Tuning a minibinder against Aquirufa type III pantothenate kinase

Target sequence: MMVLCLDFGNSQLKYAWVEADHIVDFGILSDSNFESISQICQNKALDSIILSSVIDVPLELINALKNLAPFHQLSSSSLTQVDYSNYDKSTLGVDRICIAEGAQTLFPTSNHLSICLGTCITYNWIVDGSFKGGAISPGLMMRTKSMHDYTAHLPLISPQMDFPLLGQTTSSNLLAGIMHGILLEIQGYILALRKQDPEIVILMCGGDAPYFAPRLEDSAIHFENDLIWKGLAALAHLNLGL

Starting binder, 76 residues: MSDEERYSKMRSFMESWIERLVIDNENYGYSDEEIEEELRSAKKAFVKFFLRNYGDVASKDEIEELFDEIVEEYFQ

The predicted pose of the binder on its target:
């Protein structure tokens, strides 16, 4: 009935409580230890747990979760709605599976492109219920950090909502290039795919959305903040018999 | 989804977006005054976005008031 969905990403550890296809609570875990998870379980009727992780999870934590409730860790062998047989599923990140499954739940009869603005930007392309691949590019924080870390003198800049097309200082040149680099990349992919498939559904999610979604004035983009949770709920249903 | 549930989702969504901007600017050492000014400059874009996506359950004035309320929680 009540499913605890865990999403362990490269940058953040997230959770959501799902009951009858409704997200009733969600948040960020401070740590990936059992104590932190136990705290979010207080006053909740825990029926099952699904875990998606792109990071290594200690066996000790996995065993503790298994002892707490019926448990499924998402893998390339999990049951899914989308057909991945035309892609090398062994190399497909579980995060991309979650996004694709969420998009398929929302738009089961449409082709769609799901754009996730996370640690990496992922583009997930589904045609006739089959995953056709997409693209992976560096996310916002990865771009800011790499420009600082791989150069002798470039500063570490903060993302900003107000950024020029072209800058007049080193810092504003970095801001312009990083922010517009992402914005123009997104717009370019949408434009290119709509030329070949005018009816394609575009979805967007991810933690970096605040910086870009207000600049994307295309009313045909389906912004779905909880897309991952819809995907995990669908996967829990298939793999835990819910 | 009921109108009440959609409004609550909108509030949580706006809270998480504002929090993300606050945390990012704090990590770069900006003062509370500088962060508040950044949020104020972003307000028009946020209000336009939320009105486009939640205008069926909230007016522009309600969205503006909610934005201001959330920002005040961080700085007062």
């Amino acid at each position: 009935m009540m499913v605890l969905c865990l999403d362990f990403g490269n940058s953040q550890l997230k959770y959501a409580w799902v009951e009858a296809d409704h997200i009733v609570d969600f948040g960020i875990l401070s740590d990936s230890n059992f104590e932190s998870i136990s705290q979010i379980c207080q006053n909740k009727a825990l029926d099952s747990i699904i875990l998606s992780s792109v990071i290594d999870v200690p066996l000790e934590l996995i065993n503790a979760l298994k002892n707490l409730a019926p448990f499924h860790q998402l893998s390339s062998s999990s049951l899914t709605q989308v057909d991945y047989s035309n892609y090398d599923k062994s190399t497909l990140g579980v995060d991309r599976i979650c996004i694709a499954e969420g998009a398929q739940t929302l738009f089961p009869t449409s082709n769609h492109l799901s754009i996730c603005l996370g640690t990496c930007i992922t583009y997930n392309w589904i045609v006739d219920g089959s995953f056709k691949g997409g693209a992976i590019s560096p996310g916002l924080m990865m771009r800011t950090k790499s420009m600082h870390d791989y150069t002798a003198h470039l500063p570490l800049i903060s993302p900003q909502m107000d950024f020029p097309l072209l800058g007049q200082t080193t810092s504003s040149n970095l801001l312009a290039g990083i922010m517009h680099g992402i914005l123009l990349e997104i717009q370019g992919y949408i434009l290119a795919l709509r030329k070949q498939d005018p009816e394609i559904v575009i979805l967007m999610c991810g933690g970096d959305a605040p910086y870009f979604a207000p600049r994307l004035e295309d009313s045909a983009i389906h912004f779905e903040n909880d897309l991952i949770w819809k995907g995990l709920a669908a996967l829990a249903h298939l793999n835990l018999g819910l | 989804m009921s109108d009440e549930e959609r409004y609550s989702k909108m509030r949580s969504f706006m809270e998480s977006w504002i929090e993300r901007l606050v945390i990012d600017n704090e990590n770069y050492g900006y003062s509370d005054e500088e962060i508040e000014e950044e949020l104020r400059s972003a307000k028009k874009a946020f209000v336009k976005f939320f009105l486009r996506n939640y205008g069926d359950v909230a007016s522009k004035d309600e969205i503006e008031e909610l934005f201001d309320e959330i920002v005040e929680e961080y700085f007062q």

The site on the kinase centers on a largely nonpolar patch formed by M161, F223 and the helical residues A209, P210, Y211, A213 and P214. Acidic D208 and E217 and the loop around S158 border it. The binder covers this surface with helices 1 and 2.

All structures and binding changes here are computed predictions, unconfirmed by measurement. Each mutant is built on and compared with the reference, the best design so far.

Q: What does D24→Y/E38→L/F49→H do, across both helices?

A: It ranks far worse. Binder position 24 gives up its hydrogen bond to target Y211, and L38 cannot keep the one to the target's M161 backbone. Binder H49 retains target P214 but loses A213 and F223. The pose shifts, and binder R20 loses its salt bridge to target D208. No swap can be blamed alone.

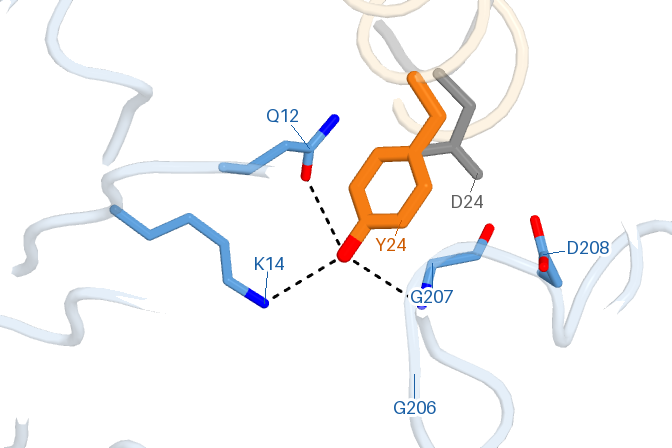
D24→Y near target Q12, G207 and D208, with the old binder laid onto the new pose, the old side chain gray, the new one orange and the target blue. Dashes in these pictures mark polar contacts in a single prediction; a bond that most other predictions lack is treated as absent in the text.

Q: How does F13→D/A45→R/F46→K fare?

A: The calculation strongly disfavors it and finds no reliable bound arrangement. In the reference, F13 on helix 1 covers target F223, while F46 on helix 2 lies against target M161 and P214, beside binder A45. Charged side chains probably suit this nonpolar surface poorly.

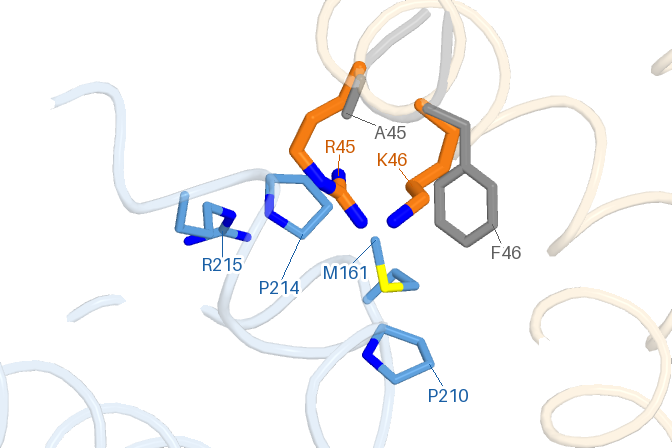
A45→R/F46→K laid onto the earlier pose, near target M161, P210, P214 and R215.

Q: What about F13→W/W17→A/F49→L, which changes aromatics on both helices?

A: It is far inferior by the score, and its placement is uncertain. Binder W17 normally spans target A209, P210, A213 and P214. Alanine would leave much of that patch bare, though the other swaps may contribute.

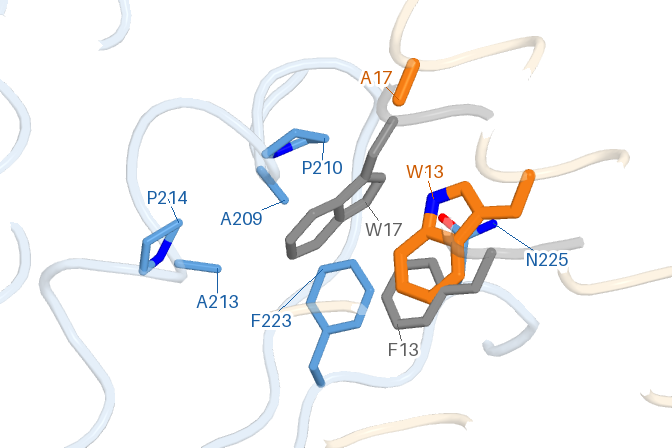
W17→A/F13→W beside target P210, A213, P214 and F223.

Q: What follows from the polar swaps D24→T/N25→H/E38→Q?

A: Predicted affinity decreases. On helix 1, H25 takes over the hydrogen bond to target Y211 from position 24, while Q38 on helix 2 still bonds to the target's M161 backbone. Binder R20, however, loses its links to target G207 and D208, which may explain the decline.

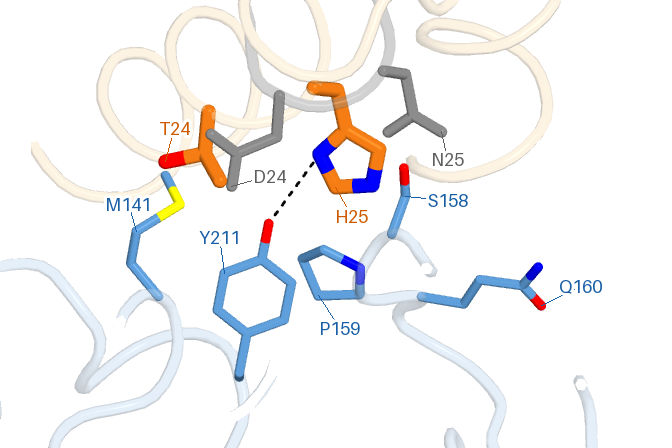
D24→T/N25→H near target S158, P159 and Y211.

Q: What does N53→H do on helix 2?

A: It ranks better and becomes the reference. Asparagine makes no lasting contact, whereas histidine rests against target S219 and F223. Its ring plausibly extends the packing provided by binder F49, a turn away.

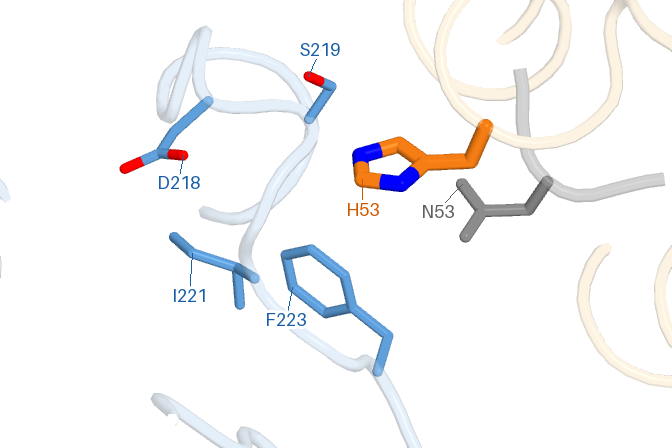
N53→H with target D218, S219, I221 and F223.

Q: How does F13→M on helix 1 compare?

A: It outperforms the reference in silico and is carried forward. Methionine keeps target F223 and N225 but drops E224. A flexible nonpolar chain may fit more easily than a ring, although the contacts alone do not explain the gain.

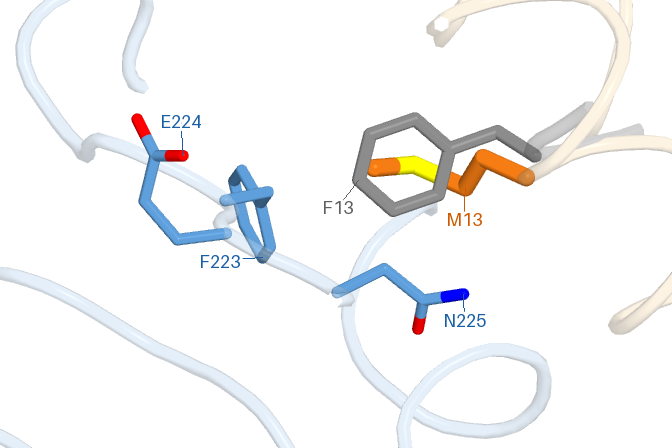
F13→M with target F223, E224 and N225.

Q: Does E36→Q on helix 2 matter?

A: The ranking is essentially unchanged, so the reference stays. Neither side chain steadily touches the target, which may be why removing the charge has little effect.

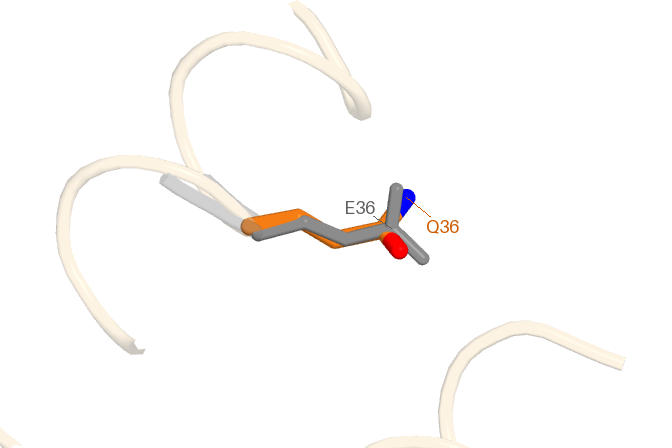
E36→Q, with no target residue near enough to draw.

Q: What happens when F46→Y adds a hydroxyl on helix 2?

A: Predicted affinity stays level, and F46 remains. The ring still contacts target M161, P210 and P214, and gains a hydrogen bond to the P210 backbone. Losses elsewhere, including binder M13's contact with target F223, may offset that bond.

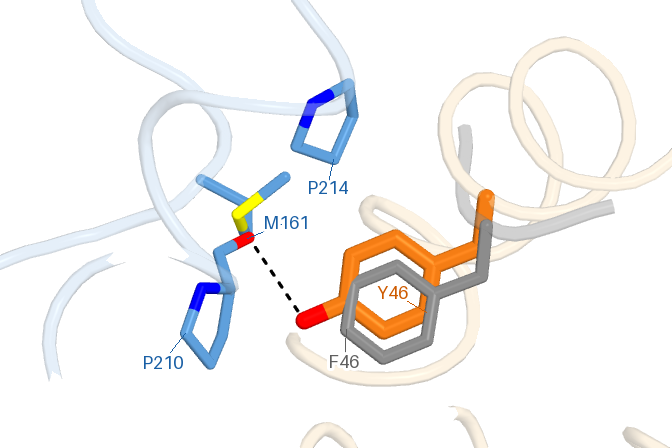
F46→Y with target M161, P210 and P214.

Q: And when S16→A removes a hydroxyl on helix 1?

A: The calculation has no clear preference, and S16 stays. Alanine forfeits a hydrogen bond to target N225, so that bond appears to contribute little.

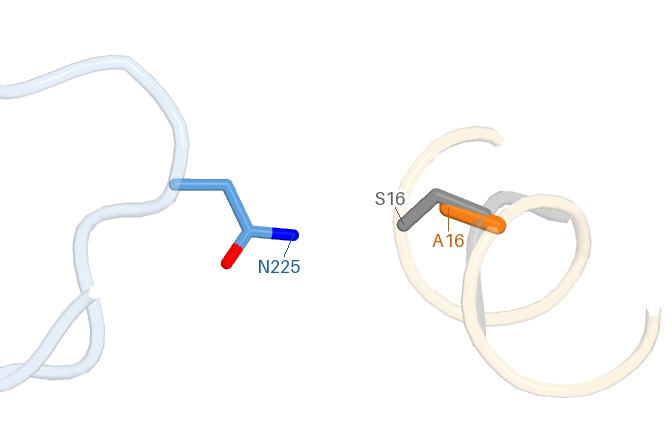
S16→A beside target N225.

Q: What comes of Y30→D/I35→L/E38→N, in the connecting loop and helix 2?

A: This mutant is superior by the score and becomes the reference. Binder Y30 only grazes target Q160, but D30 hydrogen-bonds to target S158. Binder N38 settles against target M161 and bonds to its backbone, where E38 in the outgoing reference makes only light contact. Position 35 has no steady partner either way. Short polar side chains seem to suit this target loop, but no swap is isolated.

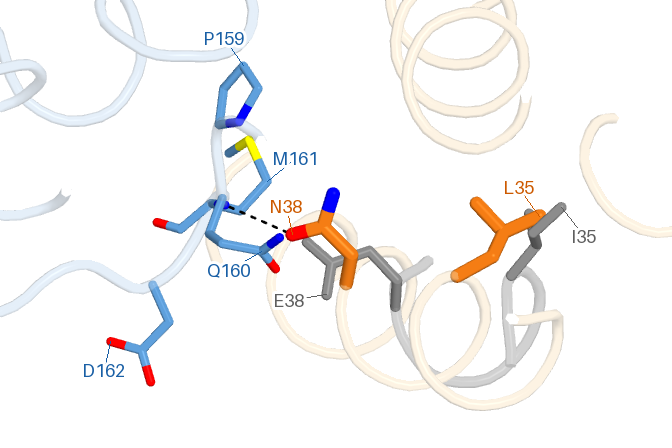
E38→N/I35→L near target P159, Q160, M161 and D162.

Q: How does W17→R/A45→G/F49→E fare, across both helices?

A: It underperforms severely in silico, with no dependable model of the complex. All the replaced residues lie against target P214 in the reference. Trading rings for charges probably spoils that nonpolar cluster, and glycine may also loosen helix 2.

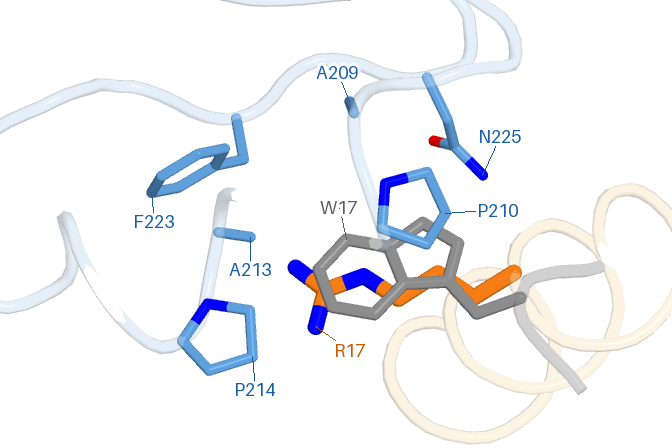
W17→R with target A209, P210, A213 and P214.

Q: What about R20→L/L21→V/A45→G, mainly on helix 1?

A: It ranks worse. Binder L20 still touches target P210 and Y211, but cannot replace arginine's salt bridge to target D208 or its hydrogen bond to the G207 backbone. Binder D24 now sits near the like charge of target D208. The smaller V21 and G45 scarcely reach target M161 and P214, respectively. Both charge and packing may contribute.

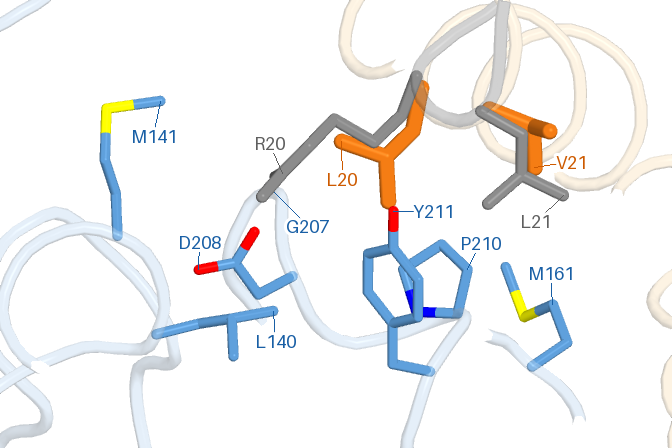
R20→L/L21→V with target M161, G207, D208, P210 and Y211.

Q: What does S2→T/S12→N/M13→L do, in the opening loop and helix 1?

A: It roughly ties in silico and is not adopted. Binder T2 and N12 have no stable target contacts, and L13 keeps target N225 but loses F223. Position 13 seems to tolerate another aliphatic side chain.

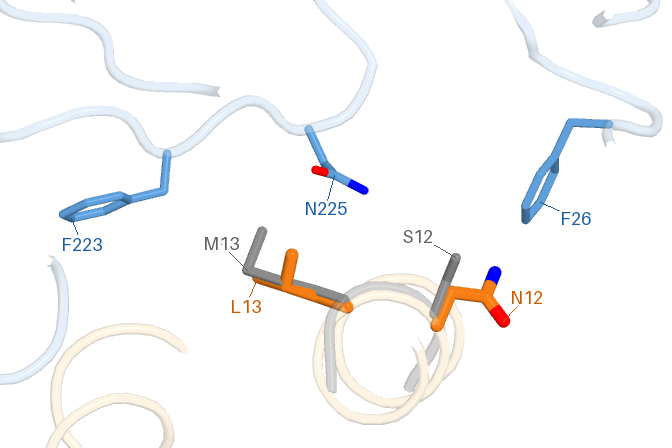
M13→L/S12→N near target F26, F223 and N225.

Q: How does D30→G in the connecting loop compare?

A: It ranks about the same, and D30 stays. The hydrogen bond to target S158 disappears at little cost, suggesting that the earlier gain from Y30→D/I35→L/E38→N does not depend on it.

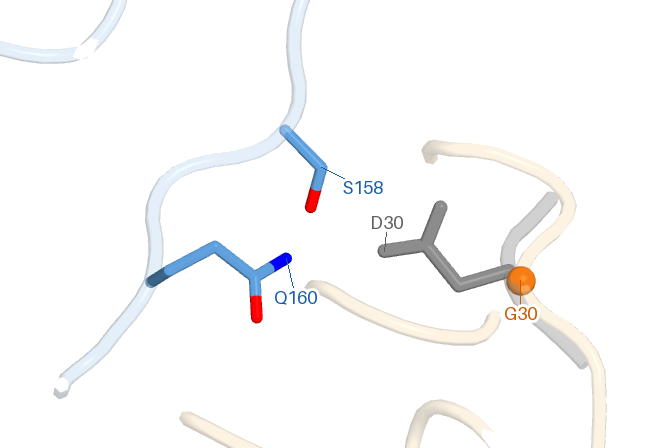
D30→G near target S158 and Q160.

Q: What does W17→I do on helix 1?

A: Predicted affinity decreases sharply. Isoleucine keeps target P210 but loses A209, A213 and P214, and binder M13 parts from target F223 and N225. This lone swap suggests that being nonpolar is not enough here, and that tryptophan's broad ring matters.

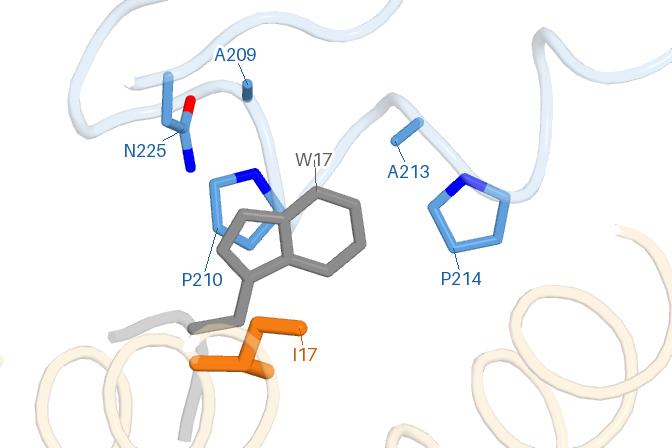
W17→I with target A209, P210, A213 and P214.

The best design carries F13→M/Y30→D/I35→L/E38→N/N53→H. It ranks far better than the start, and its interface is predicted with confidence.

Final sequence: MSDEERYSKMRSMMESWIERLVIDNENYGDSDEELEENLRSAKKAFVKFFLRHYGDVASKDEIEELFDEIVEEYFQ

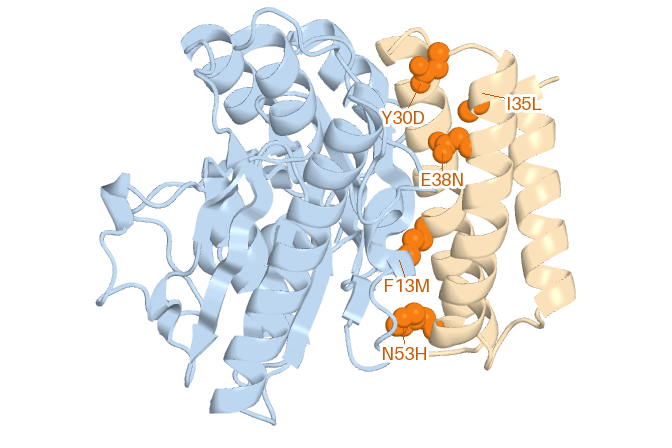
The final complex, with the target pale blue, the binder pale orange and side chains that differ from the start as orange spheres.

The predictions favor a binder with a broad aromatic, W17, over the target's A209 to P214 patch, accompanied by binder F46 and F49. Near target F223, they prefer methionine to phenylalanine at binder position 13 and histidine to asparagine at 53. Single swaps support the choices at 13, 17 and 53.

Combined swaps give less direct support for a positive R20 facing target D208, a nonpolar L21 against target M161 and Y211, and hydrogen bonds from binder D24 to target Y211 and from a short polar N38 to the target's M161 backbone. Binder Y28 lies along the target's L156 to P159 loop but is untested.

The calculation disfavors shrinking W17, and it disfavors mutants that put charges into the nonpolar cluster or break the R20 salt bridge. Hydrogen bonds from binder positions 16, 30 and 46 make little predicted difference.